Designing a minibinder against an ABM domain-containing protein

The target is an ABM domain-containing protein from Prymnesiophyceae.

Target sequence: MGWVLSIKMTFGSAAERDRFGELFRPLAEWVTANEPNTLAYDLLLSDKDECVACVFERYATKADLATHQQSEPFKAFKAGLAEAEAAGTIHRVSVDGHSFNEAQVGHMQRRG

Starting binder sequence: EELTEEDKEVIQLFNEIIEKRKNEEEIDFAEFEPEVLEILEKGLDKVKNEERKKRILNAIRIEIEMIKHGGM

The predicted pose of the binder on its target:
Amino acid sequence: MGWVLSIKMTFGSAAERDRFGELFRPLAEWVTANEPNTLAYDLLLSDKDECVACVFERYATKADLATHQQSEPFKAFKAGLAEAEAAGTIHRVSVDGHSFNEAQVGHMQRRG
Amino acid sequence: EELTEEDKEVIQLFNEIIEKRKNEEEIDFAEFEPEVLEILEKGLDKVKNEERKKRILNAIRIEIEMIKHGGM
């Protein structure tokens, strides 16, 4: 039974959303290569608002989030983000986060 | 505008709060707030730049919103 986390963020500008993506990329690549129980770890960019992005995460279990959050690449990402926010180079105006248990409805295999 | 040692200290204090609360499935901010405010007061009084202080407080507000859902 999978556990899902959806984190929608609104940034102060398109450039700041881009900088977030640059900071996020090494973490996402490491997760893809090293965390078999993190089943999805995607950066999604709004097609209607250039200041909006979403990080979509799926884990085999809720406990796998803790394993992910203890990794050195995760800690480095959080530290870099905190530094960027304090310096004003990335500003998150708001966040709309929510977690979910998978309902086993409509869950389909990735086609490509 | 570079981060000062005081800014890093405030960020570290906030990260310690996050670590203490990581394994909770649900966070009631009213119960969490006094602990957060005490730690932040120790660090934020050291941050002299008012705009930087506002940015740090915003970052903390965002992280608290994420914690409410067991998030990153």

All structures here are modeled, and each binding outcome is a prediction drawn from them rather than a measurement.

What does A59→E do in the binder's third helix? Computed binding goes down. A59 rests against target E85, whereas the glutamate design cannot be placed reliably, perhaps because it crowds one acid against another. The starting sequence remains the template, the best design so far.

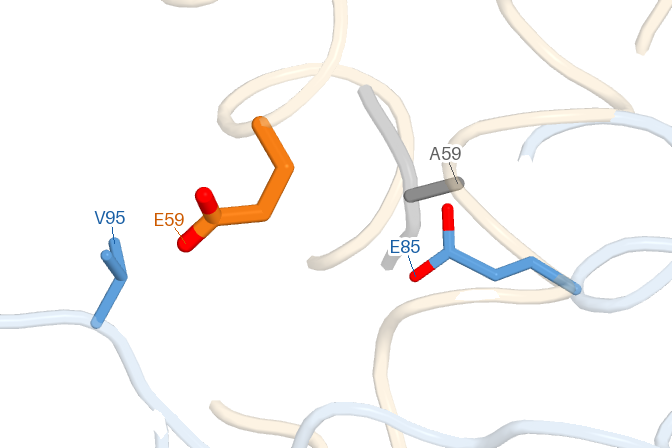
A59→E overlaid on the template's pose near target E85 and V95, with the old side chain gray, the new one orange and target residues blue. Dashes in these pictures mark polar contacts in a single prediction; the text counts only contacts that most of the models share.

How do K54→E and M66→T fare together in helix 3? The calculation favors them, and both enter the template. Position 54 has no lasting target contact before or after. M66 lies against target V95, while the smaller threonine only grazes target I7, R92 and V95. These contacts do not explain the gain, and neither substitution can be credited alone.

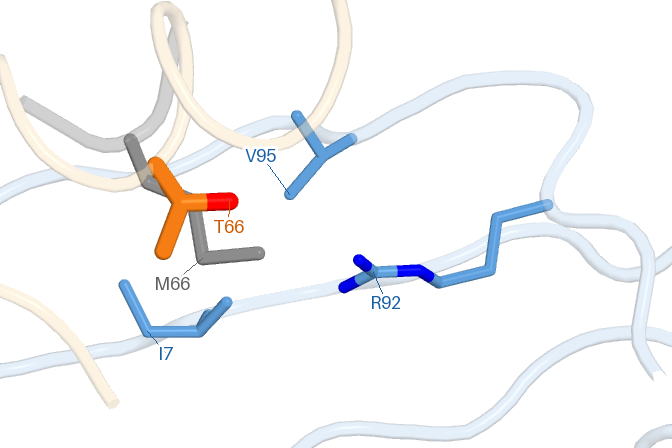
M66→T beside target I7, R92 and V95.

What about N58→H, in the same helix? It is predicted to boost binding and is carried forward. Histidine keeps asparagine's hydrogen bond to the backbone of target R92 and also leans on target H91. Its ring probably offers a broader packing surface.

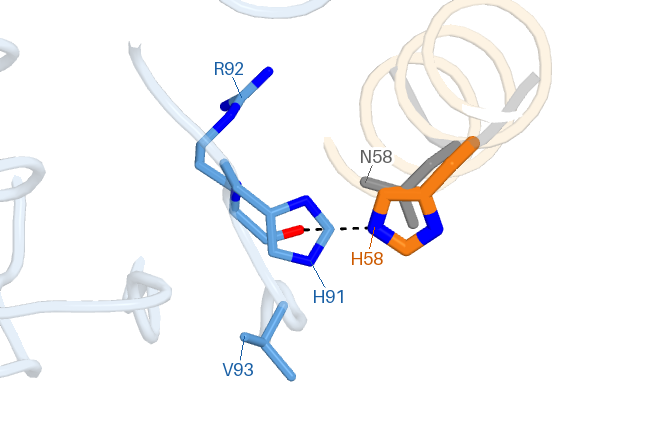
N58→H with target H91, R92 and V93.

Does H69→G, at the end of helix 3, matter? Computed binding holds about level, and the template stays. Histidine contacts target G97 and H98 and hydrogen-bonds to the G97 backbone. Glycine instead bonds backbone to backbone with target H98 and S99. Other contacts shift too, with binder M72 leaving target I7, so gains and losses may cancel.

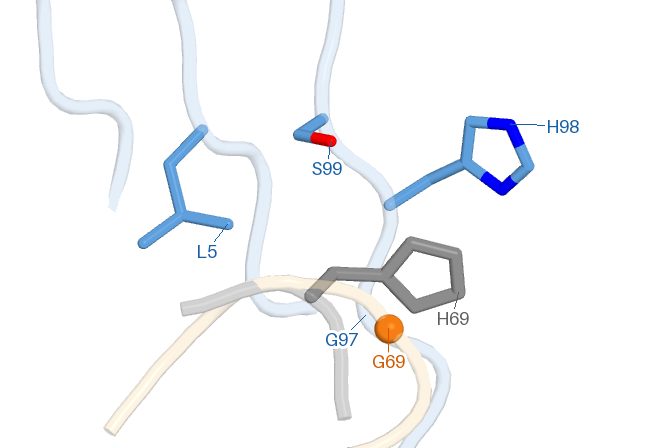
H69→G near target L5, G97, H98 and S99.

What happens with E1→H at the binder's N-terminus plus H58→R? The calculation strongly disfavors the pair, which is dropped. E1 only brushes target A87, while H58 engages target H91 and R92. The new design has no dependable placement. Losing the ring at 58 is a plausible cause, but the substitutions are not tested separately.

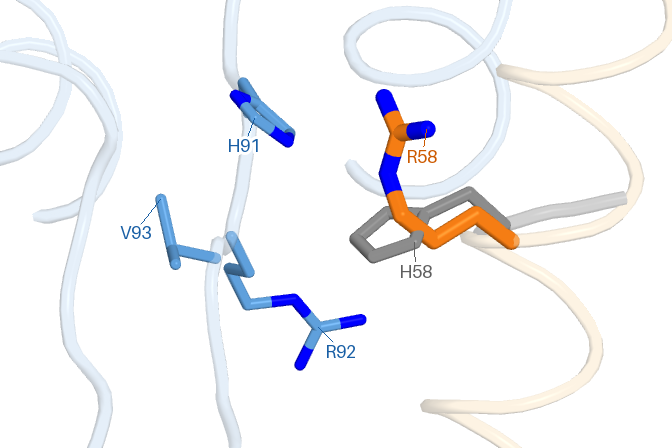
H58→R with target H91, R92 and V93.

How does N15→L in helix 1 fare? Computed binding goes up sharply, giving a new template. Asparagine makes no stable target contact, but leucine settles against target K78, A79 and A82. The alanines and the lysine's carbon chain likely suit a nonpolar partner. Binder E19 also gains a salt bridge to target K75.

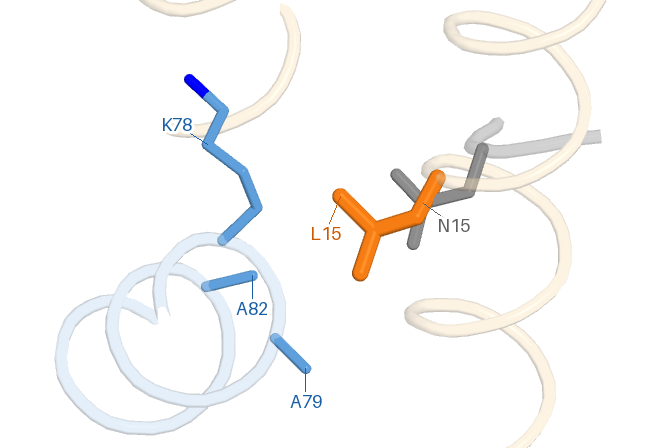
N15→L beside target K78, A79 and A82.

What follows from I62→Q in helix 3? It is predicted to diminish binding greatly, so I62 stays. Isoleucine lies across target R92, S94 and V95, and with glutamine the binder's position becomes uncertain. A polar amide is probably a poor replacement for a branched hydrocarbon against this strand.

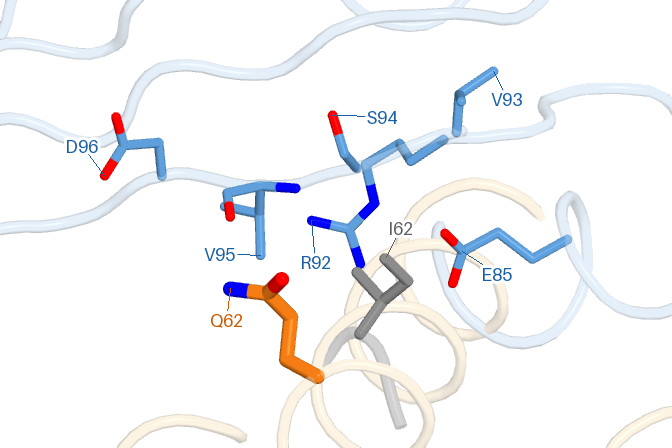
I62→Q overlaid on the template's pose, with target E85 and R92 through D96.

What if G43→E in helix 2 accompanies H69→G? This design is favored by the calculation and becomes the template. Neither residue at 43 holds a target contact, and G69 again trades histidine's contacts for backbone bonds to target H98 and S99. Binder F14 and R52 reach target A82 and A86 respectively, while the bridge from binder E19 to target K75 is among the contacts lost. Glutamate might steady helix 2, but the template has changed since H69→G was tried alone, so the credit is uncertain.

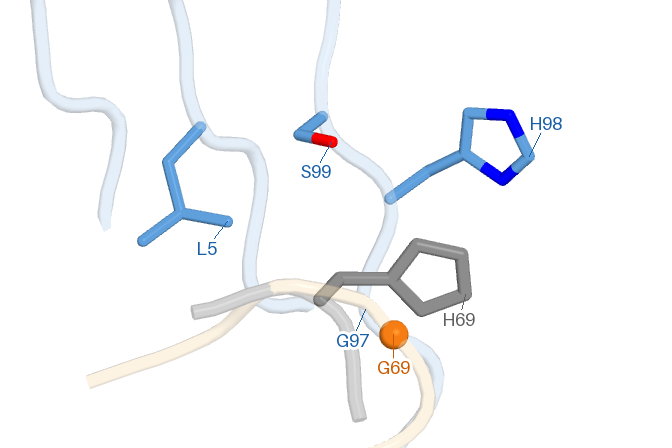
H69→G with target L5, G97, H98 and S99.

What does K22→Q do in helix 1? Predicted binding is about unchanged, and the template keeps lysine. Its hydrogen bond to target Q69 gives way to a glancing touch. Binder L15 and E19 regain contact with target K78 and K75 respectively, which may compensate.

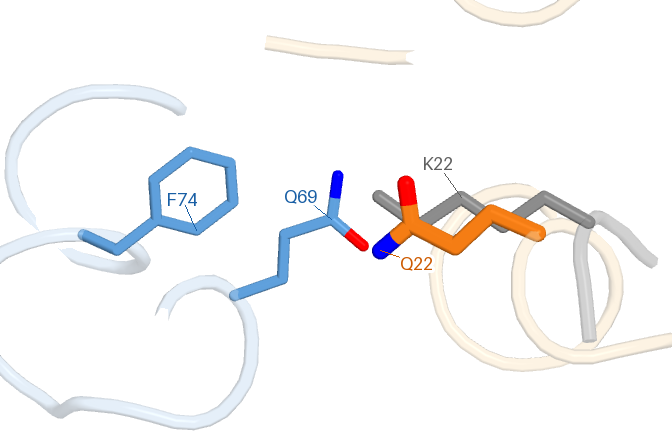
K22→Q near target Q69 and F74.

And E1→T, at the tip of the binder? Computed binding goes down, so it is set aside. Both residues merely skim target A87, which explains little. Elsewhere, binder E63 loses its salt bridge to target R92, G69 its bond to target S99 and F14 its contact with target A82. Those distant losses may account for the drop.

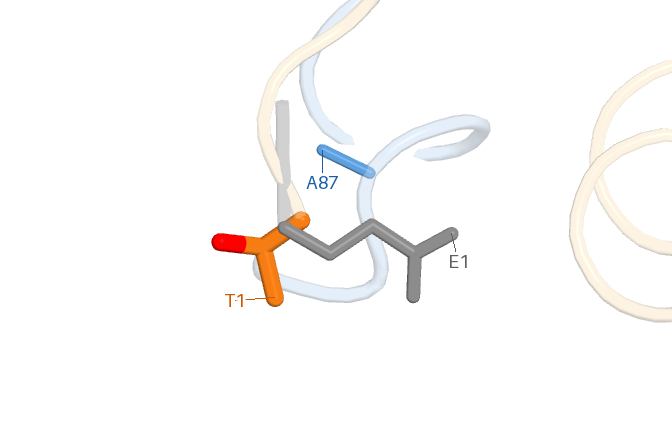
E1→T beside target A87.

How does the binder's other end respond to M72→Q? The calculation shows no clear preference, and the template stands. Methionine nestles against target V55 and F74, with its backbone bonded to target K78. Glutamine only brushes target L5, L65 and Q69. This terminal residue changes partners between designs, suggesting that it is not a firm anchor.

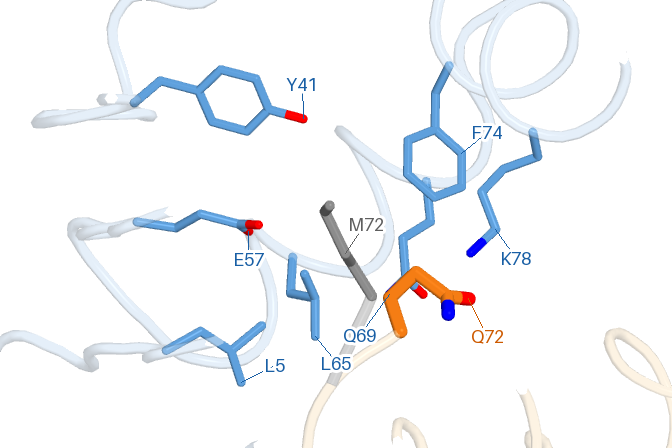
M72→Q among target residues including L5, L65, Q69, F74 and K78.

What comes of E19→K in helix 1? Computed binding goes down steeply, and glutamate is retained. E19 only lightly touches target K75 in this template, but lysine puts a second positive charge close by. Repulsion is a likely cause, and binder F14 and G71 also lose their contacts with target A82 and Q69.

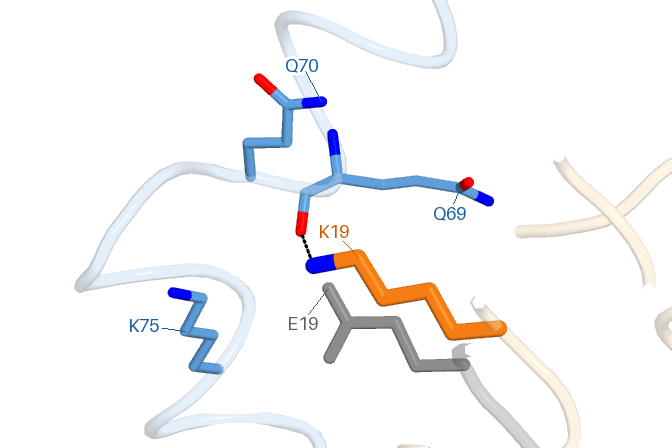
E19→K near target Q69, Q70 and K75.

What do E1→S, R21→K, V47→I and R52→H do together? They are predicted to boost binding, and all join the template. Positions 21, in helix 1, and 47, in a loop, have no persistent target contact either way. Serine grazes target A87 as glutamate does, and H52 in helix 3 touches target A86 less than arginine does. The contacts reveal neither why the design improves nor which substitution matters.

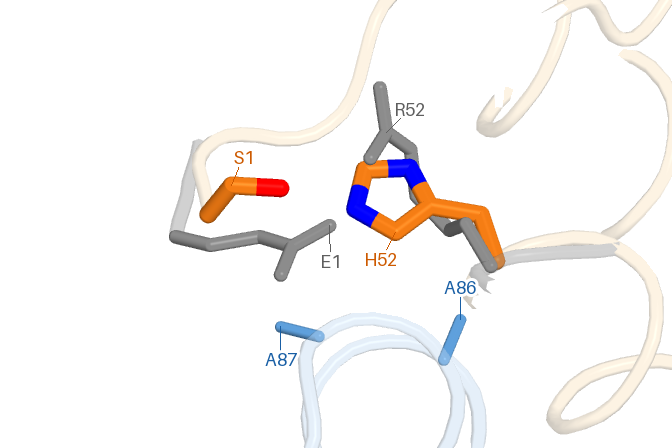
E1→S and R52→H beside target A86 and A87.

How does a design with L3→F, L15→R, G69→H and G71→D fare? It is heavily disfavored by the calculation and is discarded. In the template, L3 sits against target E83, A86 and A87, and L15 against target A79 and A82. The backbones of binder G69 and G71 bond to target S99 and Q69. The new design yields no trustworthy arrangement. Added bulk or charge at the leucine sites could be responsible, but no single substitution can be blamed.

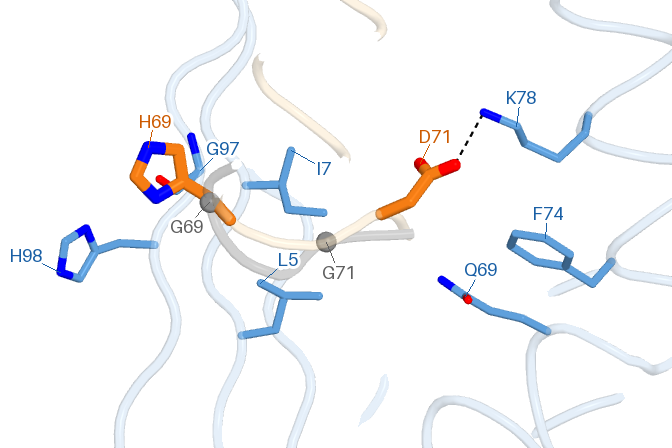
G71→D and G69→H among target residues including Q69, F74, G97 and H98.

What does K22→Q do on the present template? Computed binding goes down a long way, so K22 remains. The hydrogen bond to target Q69 disappears and the binder shifts, with L3 leaving target E83 and A87, and I11 leaving target A82. The same substitution is neutral on the earlier template, so its effect appears to depend on the surrounding sequence.

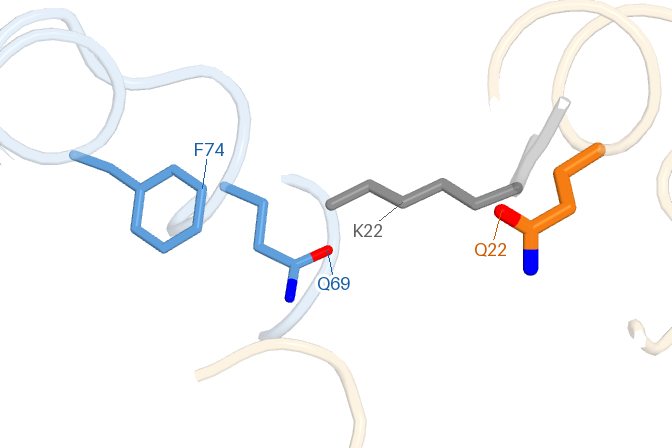
K22→Q with target Q69 and F74.

What about E19→H with E26→G, in the loop after helix 1? The pair is predicted to diminish binding markedly and is not kept. E19 has no steady partner here, H19 just grazes target F74, and position 26 holds no target contact in either form. Binder F14 loses target A82, and binder E63 loses its bridge to target R92. These losses, reduced negative charge or a looser loop could each contribute.

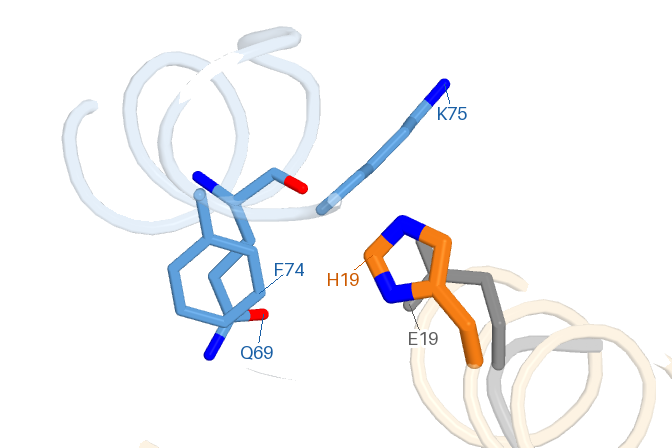
E19→H near target Q69, F74 and K75.

The best design overall carries E1→S, N15→L, R21→K, G43→E, V47→I, R52→H, K54→E, N58→H, M66→T and H69→G. Its predicted binding is far better than the starting design's, and its interface is modeled with confidence.

Final binder sequence: SELTEEDKEVIQLFLEIIEKKKNEEEIDFAEFEPEVLEILEKELDKIKNEEHKERILHAIRIEIETIKGGGM

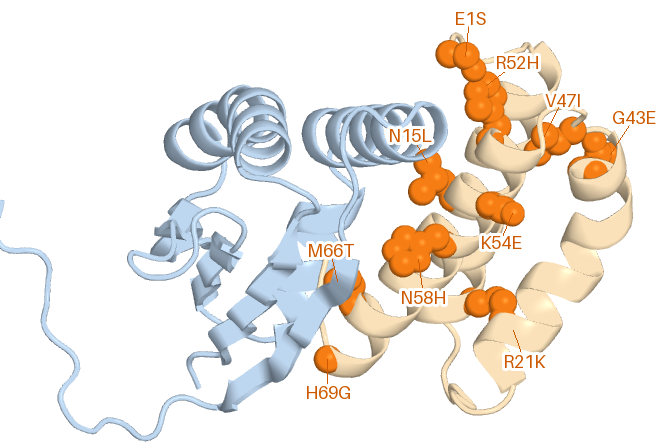
The whole final complex, with the target pale blue, the binder pale orange and side chains that differ from the start as orange spheres.

The predictions favor a binder that covers the alanine-rich target helix around A79, A82, A86 and A87 with nonpolar side chains, here L3, I11, F14, L15 and I56. Leucine at 15 gives the largest gain from a lone substitution. Binder R55 adds packing and a hydrogen bond to the backbone of target A86.

Along target H91 to V95, the predictions favor histidine at binder position 58 and a branched hydrocarbon at 62, with a small residue at 59 facing target E85. Around this core, binder E63 pairs with target K78 and R92, K22 bonds to target Q69, and T66 meets target I7. Binder G69 and G71 supply backbone hydrogen bonds to target S99 and Q69.

The predictions argue against an acid at binder position 59, a polar amide at 62, a positive charge at 19 and threonine at 1. Glutamine at 22 is at best neutral, while position 72 tolerates it.